Client: The site on my target, the cell division protein SepF from Thermogymnomonas acidicola, mixes greasy side chains and an accessible strand backbone with charges of both signs. How does a nanobody satisfy all of that at once?

The target sequence is: MPLFRRRGQEESQREPRRFIDLNDVKVEDEEERPVSYVRVAEVRRTDDLGRVRDLVHSGNIVIVDCTLVSSDEVVLKRIMDEMRIISRDANGDVAGLSKSLFVLTPQGIKIDRNKIRSQV

My starting nanobody is: EVQLQASGGGLVQAGGSLRLSCAASGSVSGILSWAWYRQSPGKERELVAKSSDGSTYYADSVKGRFTISNDAAKNTVDLQMNSLKPEDTAVYYCNADVFFLDDLDFEIRNVWGQGTQVTVSS

Folding the sequences together gives this model.
């Protein structure tokens, strides 16, 4: 039925085209393929990680930017501990790029620890 | 495998000054805080001064006499000790919270240096 309606633009809605051009697939079918995002979150305290947790559990990659607190060892340690809990609970992964930047991934996406190095 | 090396201790007369220095060597991805502790015989180790996130702390017994400062480029911390008193006699230890990044695995470790003796004579 939906394919029939997509062909109705040419003539009428009742003639389905057997030579279906895949470019004619309508947006409704494409919306059944949800898009995961890479999100960036500024985090200054553990309370800010509640939303990060929700995003990771929903299948998104979240980059955590702790720049404003990256020299506060107490706060940074609490943030780091919470990020590990989020990663474990989501069955995802967590990695550090620097003392101020971290990446959390959802289930199904792992972080490869082998850096691709610049050629010198 | 960070190592902290403290130096600058010695014998000084009351009213004198000493400057302690501590350098971090090895694989350091960042130092989050520096601290100086001291321990007199028969007493527990006590925090003397701490530098973290642009803030400093001093024990009441040393306020106005001691100054902690660090050099991030050299990974060093100093303790300038002025107007020394016999009660300042102790072994002094530097301490740091160090951020480690090994590939993409991260952690914070608290690391201690070897002690350096400060003796203040009457």
């Amino acid at each position: 039925m939906p394919l029939f309606r997509r062909r109705g633009q040419e003539e009428s809605q009742r003639e389905p085209r057997r030579f279906i051009d895949l470019n004619d697939v309508k947006v409704e079918d494409e919306e059944e393929r949800p898009v995961s995002y890479v999100r960036v979150a500024e985090v200054r305290r553990t309370d800010d990680l509640g939303r990060v947790r929700d995003l990771v559990h929903s299948g998104n990659i979240v980059i955590v930017d702790c720049t404003l607190v990256s020299s506060d060892e107490v706060v940074l340690k609490r943030i780091m501990d919470e990020m590990r809990i989020i990663s474990r609970d989501a069955n995802g992964d967590v990695a550090g790029l620097s003392k101020s930047l971290f990446v959390l991934t959802p289930q199904g996406i792992k972080i490869d620890r082998n850096k691709i190095r610049s050629q010198v | 495998e960070v190592q902290l090396q403290a130096s600058g201790g010695g014998l000084v007369q009351a009213g004198g000054s000493l400057r302690l220095s501590c350098a971090a060597s090895g694989s350091v991805s960042g130092i989050l805080s520096w601290a100086w502790y001291r321990q007199s015989p028969g007493k527990e180790r006590e925090l003397v001064a701490k530098s973290s996130d642009g803030s400093t702390y001093y024990a009441d017994s040393v306020k106005g006499r001691f100054t902690i400062s660090n050099d991030a480029a050299k990974n060093t911390v100093d303790l300038q000790m002025n107007s020394l008193k016999p009660e300042d006699t102790a072994v002094y230890y530097c301490n740091a919270d160090v951020f480690f990044l090994d590939d993409l695995d991260f952690e914070i470790r608290n690391v201690w240096g070897q002690g350096t003796q400060v003796t203040v004579s009457s």

Consultant: Every structure and binding effect here is a computed prediction, with nothing measured. Numbering is sequential along each chain rather than by an antibody scheme. At the start, the nanobody's CDR3 loop lies along the SepF strand around Gly96 and against the helix carrying Met80, while CDR1 and CDR2 gather near SepF Glu73.

Client: Take Leu101→Val in CDR3. The leucine rests against SepF Gly96 and Leu97.

Consultant: The modelled interaction gets much weaker, and the design has no reliable placement on the target. Valine is shorter and branches next to the backbone, so it may fail to reach the strand.

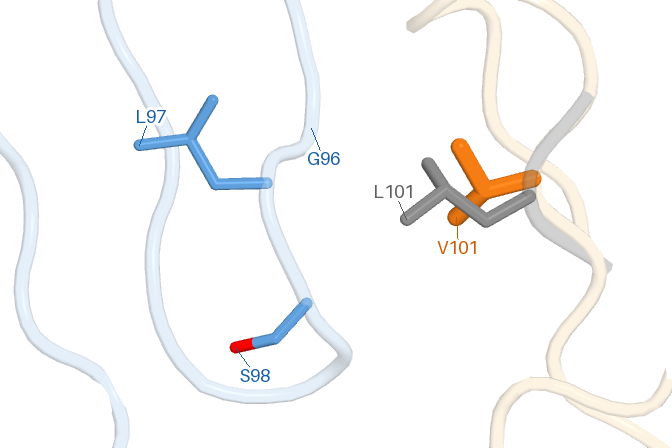
Leu101→Val beside SepF Gly96, Leu97 and Ser98, with the old side chain gray, the new one orange and target residues blue. The close-ups each come from a single predicted structure, whose polar contacts are dashed; a bond that most other predictions lack is treated as absent in the text.

Client: What about Leu32→Ile with Ser33→Asn in CDR1? The leucine touches SepF Glu73 and Leu76, and the serine only grazes that glutamate.

Consultant: The pair is predicted to improve binding, and this design becomes the current lead. Ile32 sits against SepF Ser71 and Glu73, and Asn33 hydrogen-bonds to the glutamate, although nanobody Ser52 and Asp53 lose their hydrogen bonds to the target. The longer amide plausibly reaches the carboxylate better than serine, but neither mutation is tested alone.

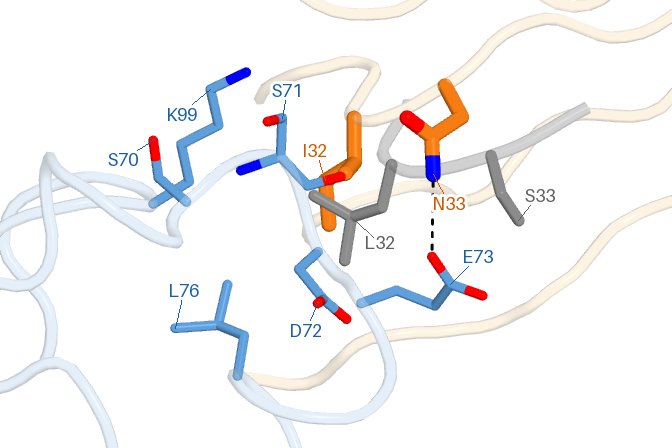
Leu32→Ile and Ser33→Asn near SepF Ser71, Glu73 and Leu76.

Client: On that lead, consider Leu101→Phe with Ile108→Leu. Leu101 meets SepF Gly96 and Leu97, while Ile108 lies on the target helix at Leu76, Lys77 and Met80.

Consultant: Together they are predicted to impair binding severely. No trustworthy complex emerges, so there are no new contacts to interpret. Both positions stay hydrophobic, which suggests that shape matters at one or both.

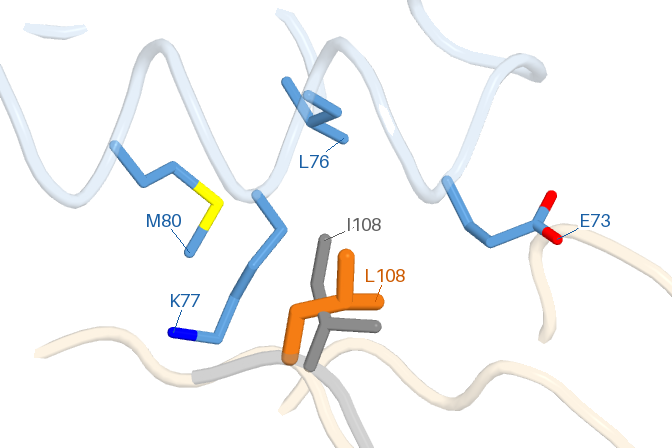
Ile108→Leu beside SepF Glu73, Leu76, Lys77 and Met80.

Client: Suppose Leu101→Phe comes with Phe99→Leu instead. The nanobody's Phe99 contacts SepF Ser98, Lys99 and Phe102, next to Leu101's patch of strand.

Consultant: The modelled interaction is far weaker than the current lead's, and the pose is uncertain. Losing a ring at 99 could leave a gap, and adding one at 101 could crowd the strand. The two effects cannot be separated here.

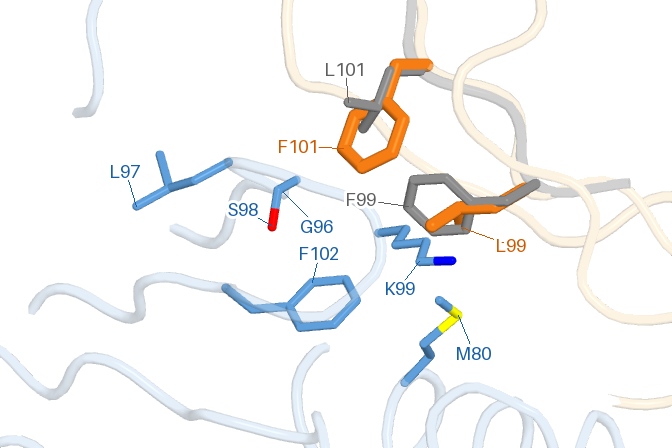
Phe99→Leu and Leu101→Phe with SepF Met80, Gly96 to Lys99, and Phe102.

Client: And Phe99→Lys alone, at that same patch of SepF Ser98, Lys99 and Phe102?

Consultant: That mutation is predicted to impair binding greatly, with no dependable pose. It probably sacrifices aromatic packing while bringing a positive charge near the target's own Lys99.

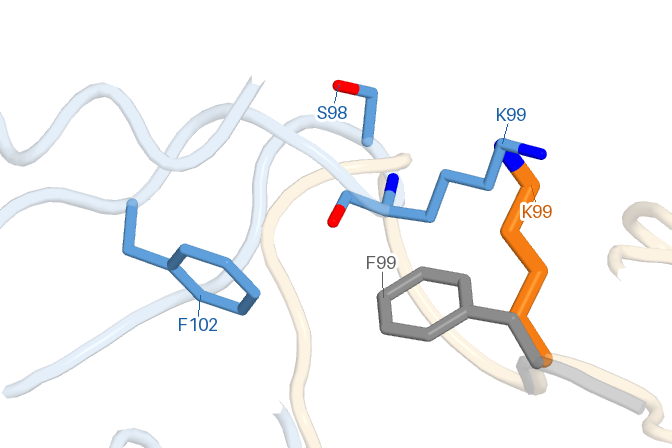
Phe99→Lys laid onto the earlier design's pose, beside SepF Ser98, Lys99 and Phe102.

Client: How about Phe99→Trp at that patch, plus Asp103→Glu? The aspartate leans on SepF Arg113.

Consultant: The modelled interaction weakens sharply. Tryptophan keeps the phenylalanine's partners and adds SepF Met80, while Glu103 still touches the arginine. These contacts don't explain the loss.

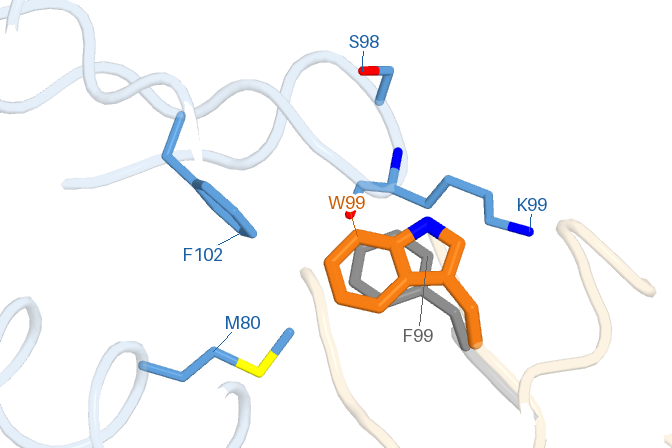
Phe99→Trp among SepF Met80, Ser98, Lys99 and Phe102.

Client: What of Leu104→Pro with Phe106→Trp? Leu104 touches SepF Ala95 and makes a backbone hydrogen bond with Gly96. Phe106 nestles among SepF Met80, Arg84, Val94, Ala95, Gly96 and Phe102, with its backbone bonded to that arginine.

Consultant: Predicted binding is badly impaired, and the nanobody cannot be placed with confidence. Proline lacks an amide hydrogen and restricts the backbone, so it may disrupt pairing with the strand. Tryptophan may overfill the hollow between helix and strand. Either could be enough.

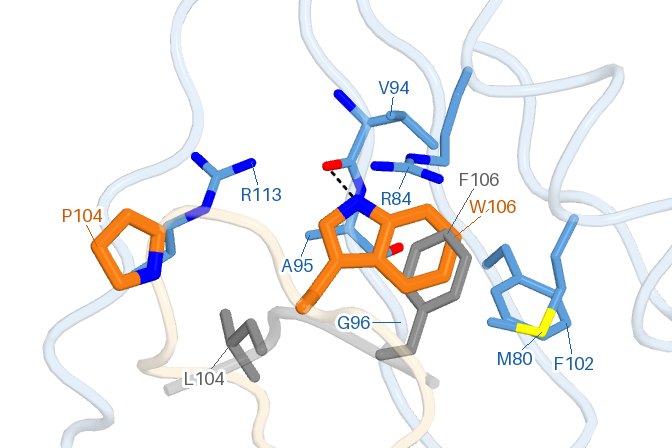
Leu104→Pro and Phe106→Trp with SepF Met80, Arg84, Val94 to Gly96, Phe102 and Arg113.

Client: Consider Ser29→Asp with Asp103→Asn. Ser29 in CDR1 has no lasting target contact, and Asp103 lies against SepF Arg113.

Consultant: The modelled interaction gets stronger, so both mutations join the current lead. Asn103 stays against the arginine and now hydrogen-bonds to it through its backbone, while Asp29 finds no steady partner. The neutral amide may let the loop settle better, though an indirect contribution from Asp29 remains possible.

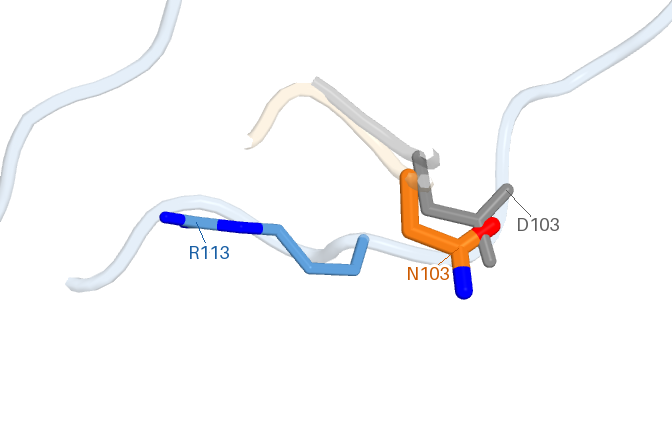
Asp103→Asn beside SepF Arg113.

Client: What does Ser55→Arg do? This CDR2 serine has no persistent contact with SepF.

Consultant: Predicted binding is essentially unchanged, and the current lead keeps its serine. Arginine makes no steady contact either, so its charge is presumably too distant to matter.

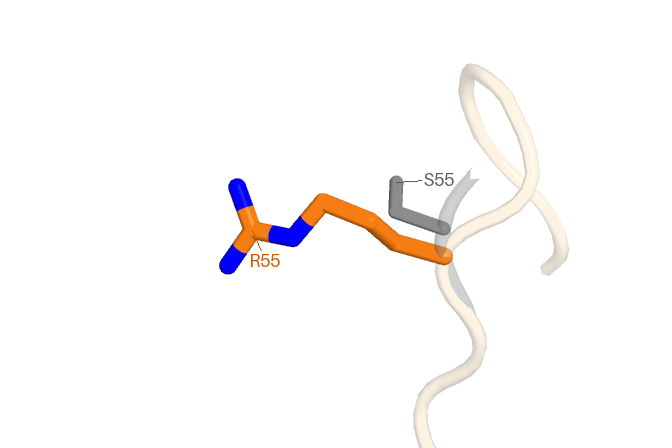
Ser55→Arg, with no target residue close enough to be drawn.

Client: And Asp97→His in CDR3? The aspartate touches SepF Glu73, one carboxylate near the other.

Consultant: This is predicted to improve binding, and the design takes over as the current lead. His97 still lies against the glutamate, and nanobody Asn33 gains a hydrogen bond to the backbone of SepF Ser71. The likely benefit is relief from charge repulsion without loss of packing.

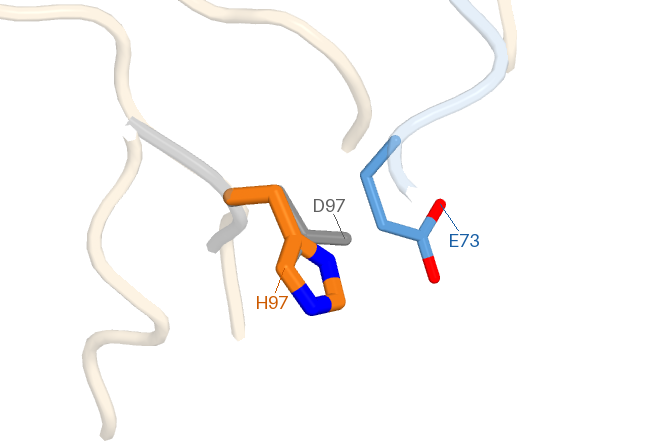
Asp97→His beside SepF Glu73.

Client: Now take Ile32→Phe with Asp105→Gln. Ile32 contacts SepF Ser71 and Glu73, and Asp105 forms a salt bridge with SepF Arg113.

Consultant: The modelled interaction becomes much weaker. The ring spreads onto SepF Asp72, Leu76 and Lys99, but Gln105 only brushes the arginine. Nanobody Lys50 loses its salt bridge to SepF Glu73, and nanobody Ile31 and Asn33 lose hydrogen bonds to SepF Lys99 and Ser71, respectively. New hydrogen bonds from nanobody Asp53 and His97 apparently cannot compensate, and either mutation may be responsible.

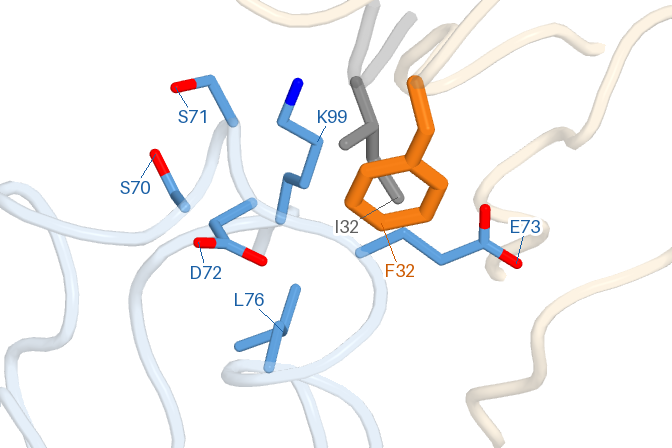
Ile32→Phe near SepF Ser70 to Glu73, Leu76 and Lys99.

Client: What if Ile32→Tyr is paired with Ser52→Thr? The isoleucine has those same partners, and Ser52 just skims SepF Ser71.

Consultant: This design is predicted to impair binding heavily. Tyr32 adds contact with SepF Leu76, and Thr52 has no steady partner. Despite some gains elsewhere, the same bonds from nanobody Ile31, Asn33 and Lys50 disappear. That repetition suggests a ring at 32 displaces its polar neighbours, although neither aromatic is tested alone.

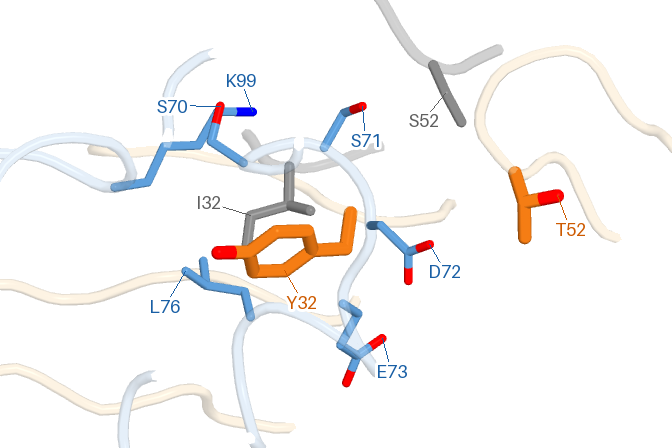
Ile32→Tyr and Ser52→Thr near SepF Ser70 to Glu73, Leu76 and Lys99.

Client: How does Ile108→Tyr fare? The isoleucine covers SepF Leu76, Lys77 and Met80.

Consultant: The modelled interaction gets weaker. Tyrosine keeps SepF Lys77 and Met80 but trades Leu76 for Glu73. Nanobody Phe99 picks up SepF Met80, while nanobody Leu104 leaves SepF Ala95. The long, polar-tipped ring probably fits this helix face less well and shifts the loop.

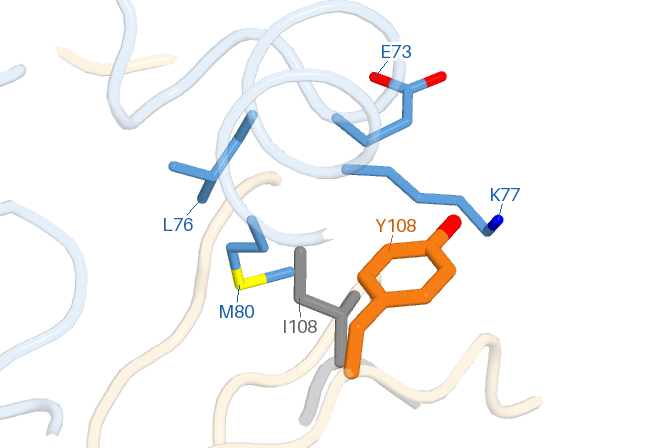
Ile108→Tyr against SepF Glu73, Leu76, Lys77 and Met80.

Client: And Phe99→Arg with Ile108→Met? The ring sits on SepF Ser98, Lys99 and Phe102, and the isoleucine on that helix face.

Consultant: A large impairment of binding is predicted, with no convincing bound arrangement. Arginine may share lysine's difficulty at this position, putting positive charge near SepF Lys99. The methionine's own effect is unknown.

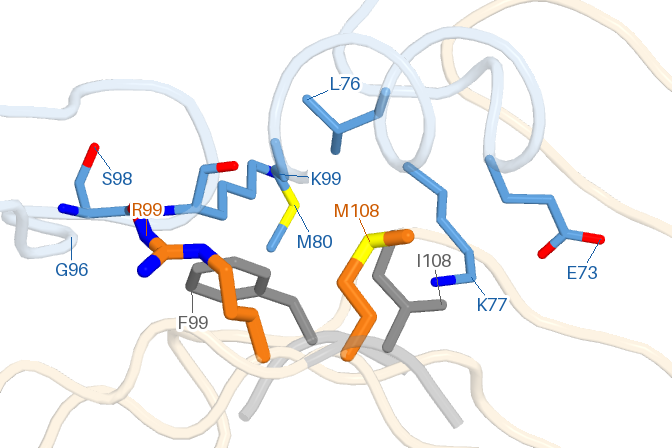
Phe99→Arg and Ile108→Met with SepF Leu76, Lys77, Met80, Ser98 and Lys99.

Client: What about Ile32→Leu with His97→Asn? Both existing residues touch SepF Glu73, and the isoleucine also meets SepF Ser71.

Consultant: The modelled interaction stays about as strong, so the current lead stands. Leu32 adds SepF Leu76 and Lys99, Asn97 stays against the glutamate, and nanobody Asp53 loses a salt bridge to SepF Lys99. This fits the idea that shedding the negative charge at 97 matters more than having histidine, though the two mutations could offset each other.

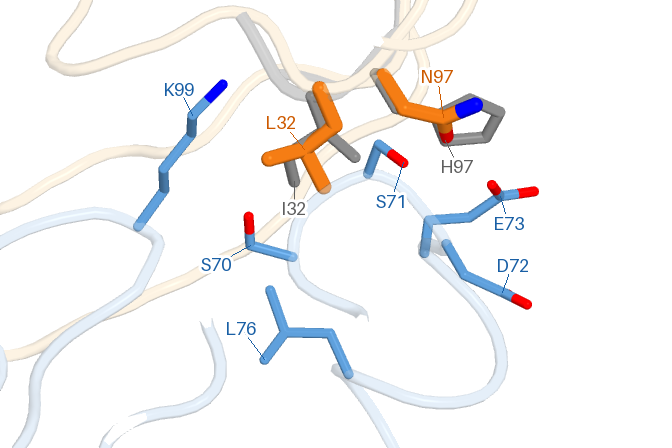
Ile32→Leu and His97→Asn near SepF Ser71, Glu73, Leu76 and Lys99.

Client: Which design is best overall?

Consultant: The one carrying Ser29→Asp, Leu32→Ile, Ser33→Asn, Asp97→His and Asp103→Asn. Its modelled interaction is far stronger than the starting nanobody's, and its interface is predicted with confidence.

Its sequence is: EVQLQASGGGLVQAGGSLRLSCAASGSVDGIINWAWYRQSPGKERELVAKSSDGSTYYADSVKGRFTISNDAAKNTVDLQMNSLKPEDTAVYYCNAHVFFLDNLDFEIRNVWGQGTQVTVSS

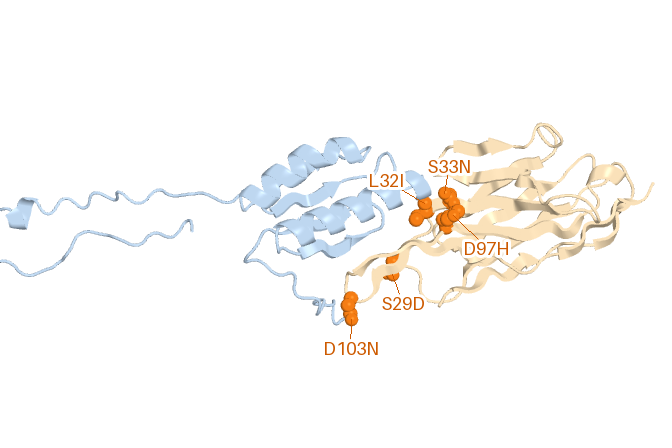
The whole final complex, with SepF pale blue, the nanobody pale orange and side chains that differ from the start as orange spheres.

Client: So what does this target want from a binder?

Consultant: The predictions favor a closely fitted hydrophobic CDR3, with Phe99 and Leu101 along the target strand, Phe106 between strand and helix, and Ile108 on the helix. Leu104 supplies a backbone bond to SepF Gly96, while the Asn103 backbone and the Asp105 carboxylate hold SepF Arg113. Around SepF Glu73, they favor a nanobody with an aliphatic residue at 32, a hydrogen-bonding amide at 33, a positive Lys50 and no acid at 97.

They argue against shortening Leu101, placing positive charge at 99 or putting tyrosine at 108. With less certainty, because those mutations come in pairs, they also discourage rings at 32 or 101, leucine at 99, tryptophan at 99 or 106, proline at 104 and losing the charge at 105.